Mutating an antibody Fv against an Actinomadura ATP-binding protein

The starting design is an antibody Fv modelled against an ATP-binding protein from Actinomadura, possibly just one domain of it. All structures and outcomes here come from computation, not experiment.

Target: MVEMLPLVAEVGSVAVGRRWLRDVLEPEFGEGHPKVDDTLQALSEVLTNAVLYGTGRHVRVTCTVDGDGAEVAVHNDGRAGGMRPQRQNAAPDAEGGRGLDLVAAFSDQWGIKLIPPDEVKVWFRVRFA

Starting design: VH: EVQLVQSGPELKKPGASVKVSCKASGYTSTRVLINWVRQAPGQGLEWMGWIFVGKGKTTYADDFKGRFVFSLDTSVSTAYLQISSLKAEDTAVYYCERRDKYSNWGQGTLVTVSS VL: DIQVTQSPSSLSASVGDRVTITCITSTDEVTLSNWYQQKPGKVPKLLISGFNILQPGVPSRFSGSGSGTDFTLTISSLQPEDVATYYCLQTFNNTKTFGQGTKVEIK

The predicted pose of the binder on its target:
């Protein structure tokens, strides 16, 4: 099962993405499942990075659910996440790279993939079982 | 601001064990990584691994799998590095680094291993 | 773990010179590239995180850049207080690797 959410690259979109992802994951894995919260925390880090340090006006969040887990990804046009020029008005508590370090703490695997011609995908995977 | 205070210098013989402490002052978030970094005398920095305060998850660099163990005592806001079966090449300064909003470093702990 | 080759191992330059330090990694899948400064007798200090994000209190003459396998720290106008050893820290998967360091001196 694959779900997708398009978002505007702005700070308010992080909360929208979290609510959406909860609505995707809880029916599959159970309401209040602690791994759902881990997955939302990892998404917050990836989305915040994309919003603050990406160059595109839009991002896409995808969630692929299989029998024992989920892969979540954030897709930017151009080179986003830590590999892009900083936005001029980054929030005081935004730090390049710190948030992506935390993805490893909340997930089982993660990575960055360059998808030609100009797409950057930051993905992570959480096992629920 | 969070400050990190490490335990004092250690002089040990080969084969012994040592436990270095790294105490954070003040209230601290659980959404932080504690990195451990080694610097042998006159040498560069070596990343040893990290421990995530929130869940206790650890990751070790390949050269530090085995004799090196990270742990936490969250009740006293302290991270630990334990080194067993000490060797002469373990002689180094050991740093802890806490990443939250900022990058904060402990003052370093010199561990000397000599016969 | 990845291999990181930092160059040069040392350099000597005059006040006001542009200084460039490079790290080359064994993979083009580096997820984070950070730069640290260590002054003699001091603990390391984070200068640049996330490839190009200047840390608070770090002078604007410092900048980071790079992609793929090649990553660079630039000091646009070297100052006497910049005498230090500089290290990149490259992240791949859950592990990190420091470059060997570059000792920067004033002529």
């Amino acid at each position: 099962m694959v779900e997708m959410l398009p978002l505007v690259a702005e700070v308010g979109s992080v909360a929208v993405g979290r609510r959406w992802l909860r609505d995707v994951l809880e029916p599959e894995f159970g309401e209040g499942h602690p791994k759902v919260d881990d997955t939302l925390q990892a998404l917050s880090e990836v989305l915040t990075n994309a919003v603050l340090y990406g160059t595109g006006r839009h991002v896409r969040v995808t969630c692929t659910v299989d029998g024992d887990g989920a892969e979540v990804a954030v897709h930017n046009d151009g080179r986003a996440g830590g590999m892009r020029p900083q936005r001029q008005n980054a929030a005081p508590d935004a730090e390049g790279g710190r948030g992506l370090d935390l993805v490893a703490a909340f997930s089982d695997q993660w990575g960055i993939k360059l998808i030609p011609p100009d797409e950057v995908k930051v993905w992570f995977r959480v096992r629920f079982a | 601001e969070v400050q990190l205070v490490q335990s004092g210098p250690e002089l040990k013989k080969p084969g012994a064990s040592v436990k270095v402490s790294c105490k954070a002052s003040g209230y601290t978030s659980t959404r932080v990584l504690i990195n451990w970094v080694r610097q042998a005398p006159g040498q560069g920095l070596e990343w040893m691994g990290w421990i995530f305060v929130g869940k206790g998850k650890t990751t070790y660099a390949d050269d530090f799998k085995g004799r090196f163990v990270f742990s936490l005592d969250t009740s006293v806001s302290t991270a630990y590095l334990q080194i067993s079966s000490l060797k002469a090449e373990d002689t180094a300064v050991y740093y802890c680094e806490r990443r939250d909003k900022y990058s904060n470093w402990g003052q370093g702990t010199l561990v000397t291993v000599s016969s | 773990d990845i291999q990181v080759t930092q160059s040069p191992s040392s350099l000597s330059a005059s006040v006001g010179d542009r200084v460039t330090i490079t790290c080359i990694t064994s993979t083009d899948e580096v997820t984070l590239s950070n730069w640290y400064q260590q002054k003699p007798g001091k603990v390391p200090k984070l200068l640049i995180s996330g490839f190009n994000i200047l840390q608070p209190g770090v002078p604007s003459r410092f900048s980071g850049s790079g992609s793929g396998t090649d990553f660079t720290l630039t000091i646009s106008s070297l100052q006497p207080e910049d005498v230090a050893t500089y290290y990149c820290l490259q992240t791949f998967n859950n592990t990190k690797t420091f470059g060997q360091g570059t000792k920067v001196e004033i002529k």

Numbering is sequential along each chain. Binder residues are marked heavy or light; all others are the target's.

The Fv sits across the target helix running from L100 to F106. Heavy L33, W50 and F52 and light L32 lie against it, and light K96 forms a salt bridge with its D101. Heavy R31 and K55 pair with E45 and D38, while light T31 reaches the strand carrying W110 and I112. Each candidate is made from the best design so far, called the template, and compared with it.

1. Problem: Heavy F52 rests on target A105 and F106, heavy K57 hydrogen-bonds to the backbone of A104 and S107, and light G50 has no steady partner. What follows from heavy F52->S, heavy K57->I and light G50->D? Solution: The candidate is far less likely to bind, by the model, and the template stays. No reliable pose emerges. Losing an aromatic ring and a hydrogen-bond donor together is plausibly costly, but the mutations cannot be separated.

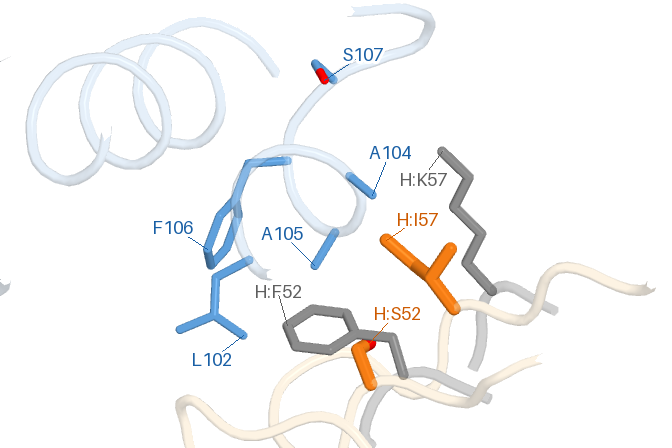
Heavy F52->S and K57->I near target A104 to S107, with old side chains gray, new ones orange and target residues blue. Each close-up shows one of several predicted models, with close polar atoms joined by dashes; the discussion ignores those that don't recur across predictions.

2. Problem: Light I53, in CDR-L2, leans on target Y53. Does light I53->L matter? Solution: Predicted binding is about the same, so the template is kept. The leucine only grazes A94, and light L32 loses L100. The contact with Y53 may contribute little.

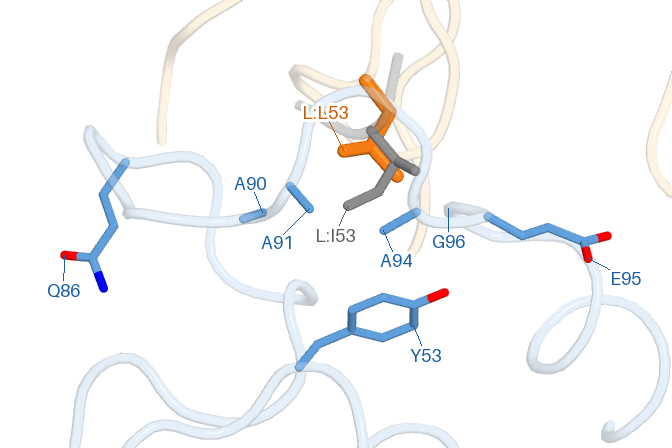
Light I53->L with target Y53, A94 and G96.

3. Problem: Heavy L33 in CDR-H1 touches target D101, light S49 in the framework hydrogen-bonds to the G96 backbone, and light N52 brushes R84 and Q86. How do heavy L33->F, light S49->R and light N52->G fare? Solution: They are predicted to stabilize the complex, giving a new template. Heavy F33 spans D101, L102 and A105, light R49 bonds to the G96 and G97 backbone, and light G52 skims P85. The pose shifts, bringing light V30 onto I112 and L114. Fuller coverage of the helix is a plausible reason, though no mutation is isolated.

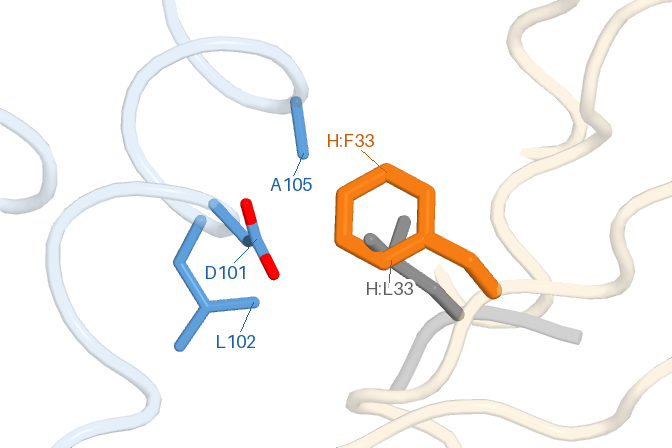
Heavy L33->F with target D101, L102 and A105.

4. Problem: Light F51 lies against target M83, P85, L100 and I112. Light N93 touches Q109 and hydrogen-bonds to W110 through both backbone and side chain. What do light F51->M and N93->G do? Solution: The pair is expected to hurt and is dropped. The methionine finds no steady partner, the glycine keeps only the backbone bond, and the pose moves. Either lost hydrophobic packing or the missing side-chain bond could be responsible.

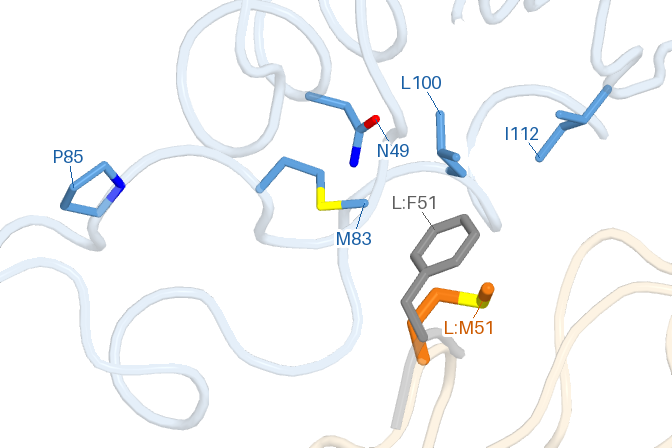
Light F51->M with target M83, P85, L100 and I112.

5. Problem: Light N94, in CDR-L3, makes only glancing contact with target A104, D108 and W110. What about light N94->H? Solution: This is a better predicted binder and becomes the template. The histidine hydrogen-bonds to the backbone of A104 and S107 and packs against A104, D108 and Q109. Its polar ring probably suits the helix end, where backbone groups are left available.

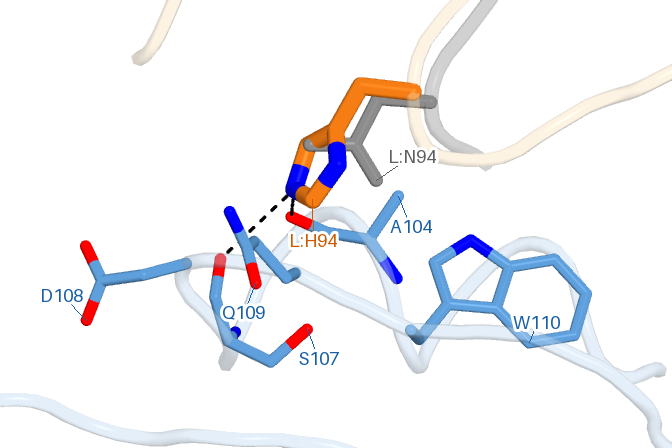
Light N94->H with target A104 and S107 to W110.

6. Problem: Heavy R31 bonds to target Q41 and E45 but lies near the like-charged R98. Light L32 contacts L100, W110 and I112, and light I53 contacts Y53. What is the effect of heavy R31->S, light L32->T and light I53->F? Solution: The model finds binding less likely, and the template stands. In a shifted pose, all the new side chains make faint contact at best. Any relief from charge repulsion seems outweighed by the lost salt bridge and packing.

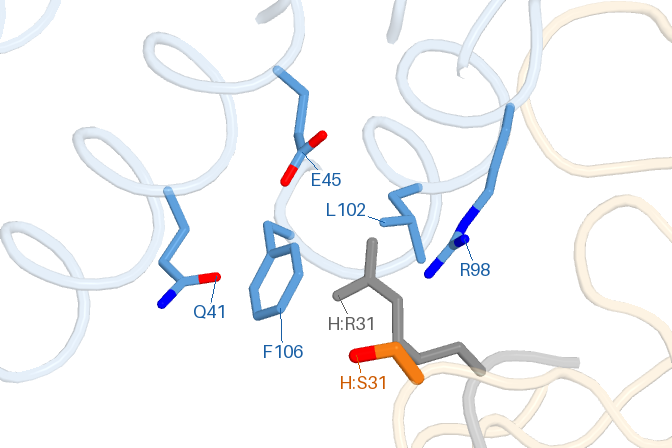
Heavy R31->S with target Q41, E45 and R98.

7. Problem: Light H94 hydrogen-bonds to the target backbone at A104 and S107. How does light H94->F compare? Solution: It is predicted to destabilize the complex, so histidine stays. Phenylalanine packs against A104, D108 and W110, but its side chain cannot make those hydrogen bonds. This single mutation suggests that the site rewards polar atoms as well as a ring.

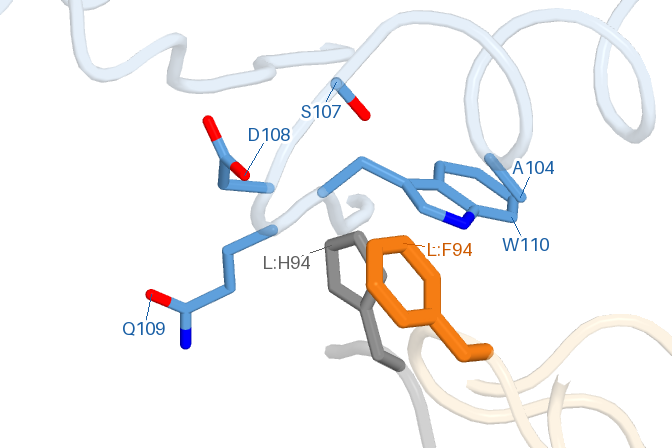
Light H94->F with target A104, S107, D108 and W110.

8. Problem: Heavy F33 covers target D101, L102 and A105, while light N93 hydrogen-bonds to W110. What happens with heavy F33->L and light N93->W? Solution: The result is a much poorer predicted binder and is discarded. The leucine misses A105, and the tryptophan touches Q109 but loses the side-chain bond to W110. The pose shifts, and light V30 leaves I112 and L114. Less helix coverage and more bulk at the strand may both contribute.

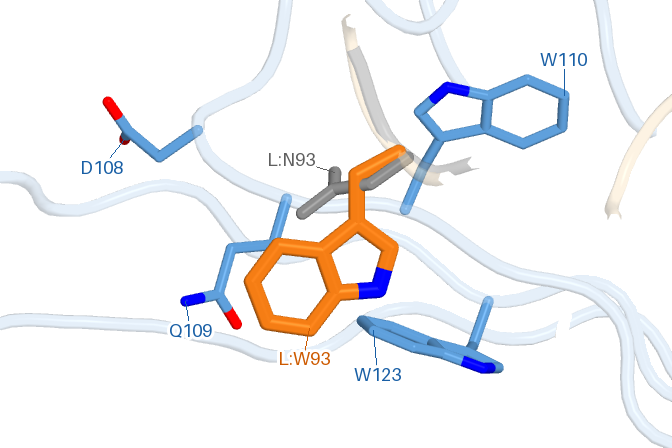
Light N93->W with target D108, Q109 and W110.

9. Problem: Heavy F33 and F52 share target L102 and A105, with heavy F52 also reaching F106. What comes of heavy F33->Y and F52->M? Solution: They are expected to hurt badly, and the template is unchanged. With no trustworthy pose, contacts cannot explain why. An added hydroxyl or a lost ring might fit this largely nonpolar patch poorly.

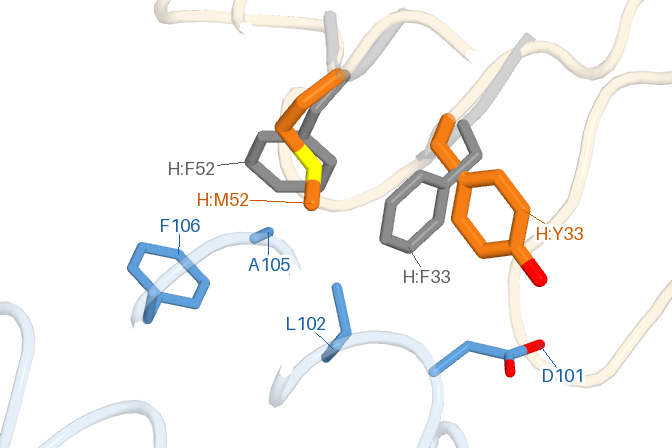
Heavy F33->Y and F52->M, overlaid on the template's pose, with target D101, L102, A105 and F106.

10. Problem: In the current template, light R49 only skims target Y53 and G97 to G99. What does light R49->S do? Solution: It is expected to help and is carried forward. The serine sits against G96, and light G50 gains a backbone hydrogen bond there, although heavy R99 loses its salt bridge with D101. A small residue probably lets this loop settle closer. The gain in candidate 3 may therefore have come despite the arginine.

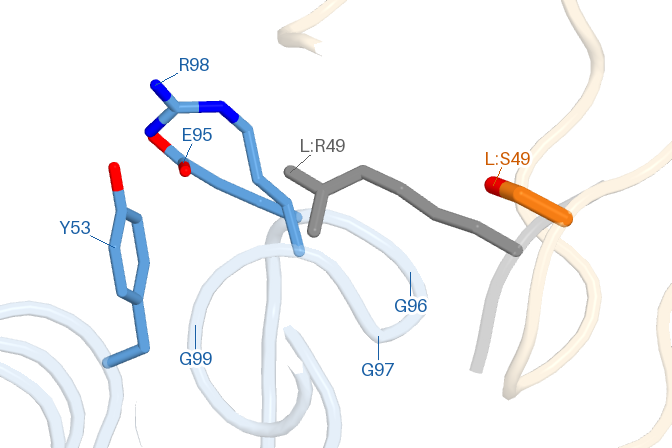
Light R49->S with target Y53 and E95 to G99.

11. Problem: Heavy F52 contacts target L102, A105 and F106, light L32 contacts L100 and W110, and light G50 bonds to the G96 backbone. How do heavy F52->L, light L32->F and light G50->E perform? Solution: The set is predicted to destabilize the complex severely and is rejected. Heavy L52 retains only A105, light F32 adds D101, and light E50 hardly reaches G99 and L100. As the pose shifts, heavy R31 loses E45. Thinner packing, or an acid placed near D101, could be the cause.

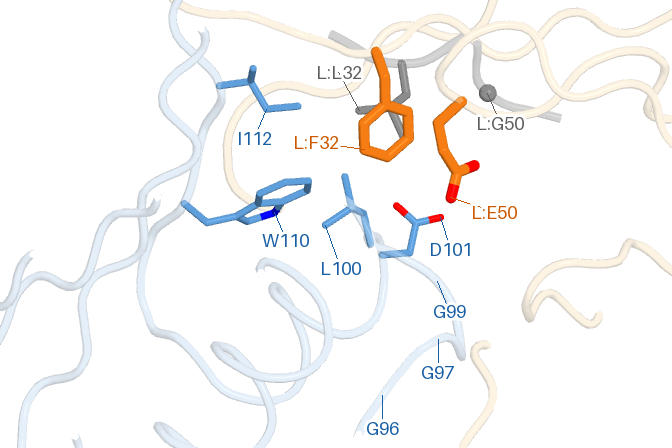
Light L32->F and G50->E with target G96, L100, D101 and W110.

12. Problem: Heavy R31 forms a salt bridge with target E45, light N34 grazes G96, and light S49 rests on G96. What follows from heavy R31->K, light N34->Y and light S49->R? Solution: Binding is less likely, by the model, so the template remains. The lysine trades E45 for E95, the tyrosine hydrogen-bonds to D101, and the arginine makes little contact. The pose moves and light G50 loses its bond to G96, consistent with the arginine's cost in candidate 10, though the others may contribute.

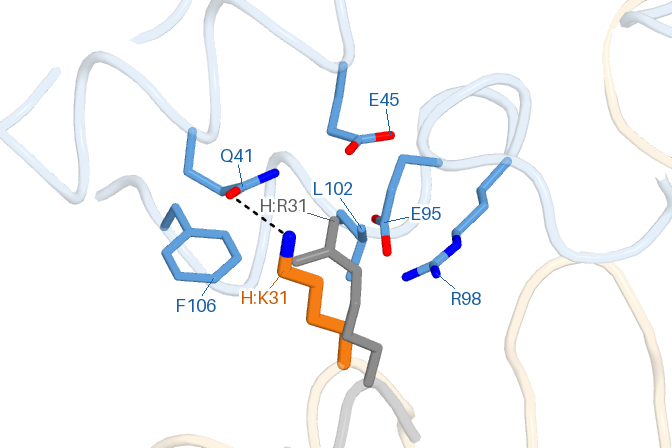
Heavy R31->K with target Q41, E45, E95 and R98.

13. Problem: Heavy F33 and F52 cover the target helix around L102 and A105, and light S49 meets G96. What about heavy F33->I, heavy F52->Y and light S49->Y? Solution: This poorer predicted binder is set aside. Heavy Y52 keeps the phenylalanine's contacts and light Y49 bonds to D101 and the L100 backbone, but heavy I33 touches only L102 and the pose shifts. The new bonds apparently do not repay the contacts lost.

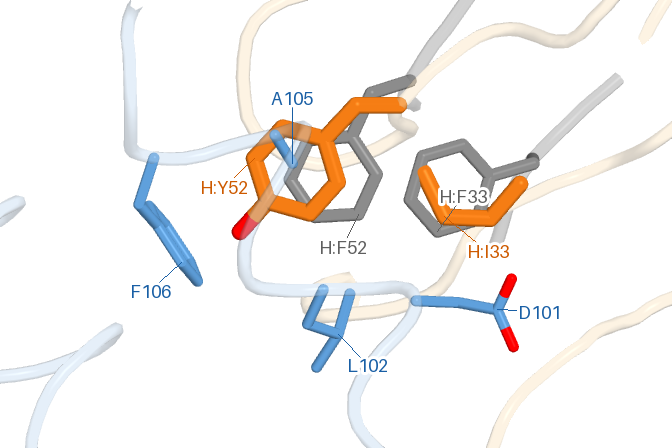
Heavy F33->I and F52->Y with target D101, L102, A105 and F106.

14. Problem: Heavy F52 lies on target L102, A105 and F106, light N34 brushes G96, and light H94 bonds to the A104 and S107 backbone. What results from heavy F52->N, light N34->A and light H94->Y? Solution: The combination is expected to hurt greatly and is not kept. The model offers no dependable pose, so the cause is uncertain, but replacing both heavy F52 and light H94 may remove too much support.

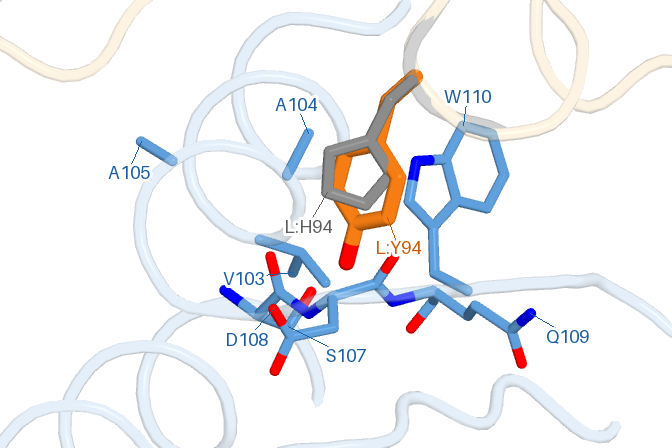
Light H94->Y, overlaid on the template's pose, with target A104 and S107 to W110.

15. Problem: Light G50 makes a backbone hydrogen bond to target G96, and light N93 touches Q109 and bonds to W110. How do light G50->Y and N93->S fare? Solution: The candidate is more likely to bind, by the model, and replaces the template. The tyrosine packs against G97, R98 and D101 and hydrogen-bonds to D101. The serine preserves the bonds to W110 and packs on it, while heavy R31 gains a salt bridge with E95. Filling space beside the loop while keeping the strand bonds probably helps, but the credit cannot be divided.

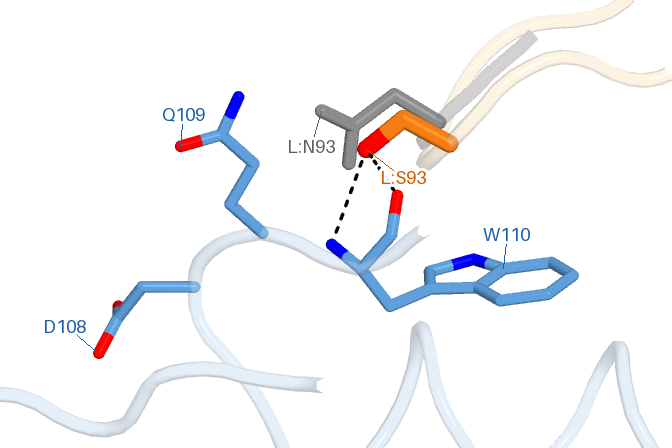
Light N93->S with target D108, Q109 and W110.

Candidate 15 is the best overall and a far better predicted binder than the start. It carries heavy L33->F and light G50->Y, N52->G, N93->S and N94->H.

Final design: VH: EVQLVQSGPELKKPGASVKVSCKASGYTSTRVFINWVRQAPGQGLEWMGWIFVGKGKTTYADDFKGRFVFSLDTSVSTAYLQISSLKAEDTAVYYCERRDKYSNWGQGTLVTVSS VL: DIQVTQSPSSLSASVGDRVTITCITSTDEVTLSNWYQQKPGKVPKLLISYFGILQPGVPSRFSGSGSGTDFTLTISSLQPEDVATYYCLQTFSHTKTFGQGTKVEIK

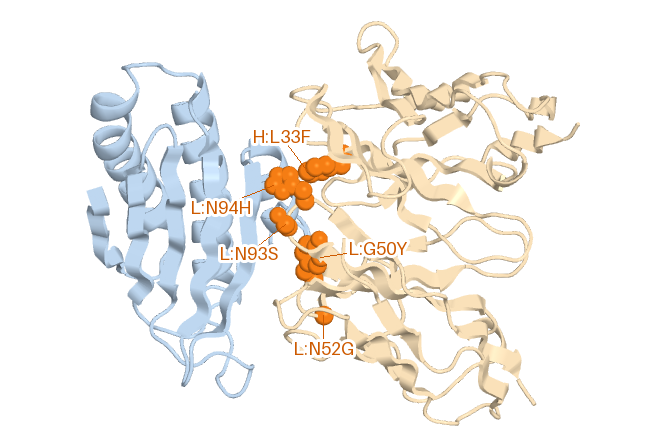
The final complex, with the target pale blue, the binder pale orange and side chains that differ from the start as orange spheres.

The predictions favor phenylalanines at heavy 33 and 52 over target L102, A105 and F106, and aliphatic residues at light 30 and 32 against L100, I112 and L114. They favor positive side chains facing the target's acids: heavy R31 at E45 and E95, heavy K55 at D38 and light K96 at D101. The backbone at A104 and S107 suits hydrogen-bond donors, namely heavy K57 and light H94. A small polar residue at light 93 suits W110, and tyrosine at light 50 suits R98 and D101.

The clearest things to avoid, each tested alone, are phenylalanine in place of light H94 and arginine in place of light S49. The predictions also disfavor replacing either heavy phenylalanine or putting an acid at light 50, though that evidence comes only from combined mutations.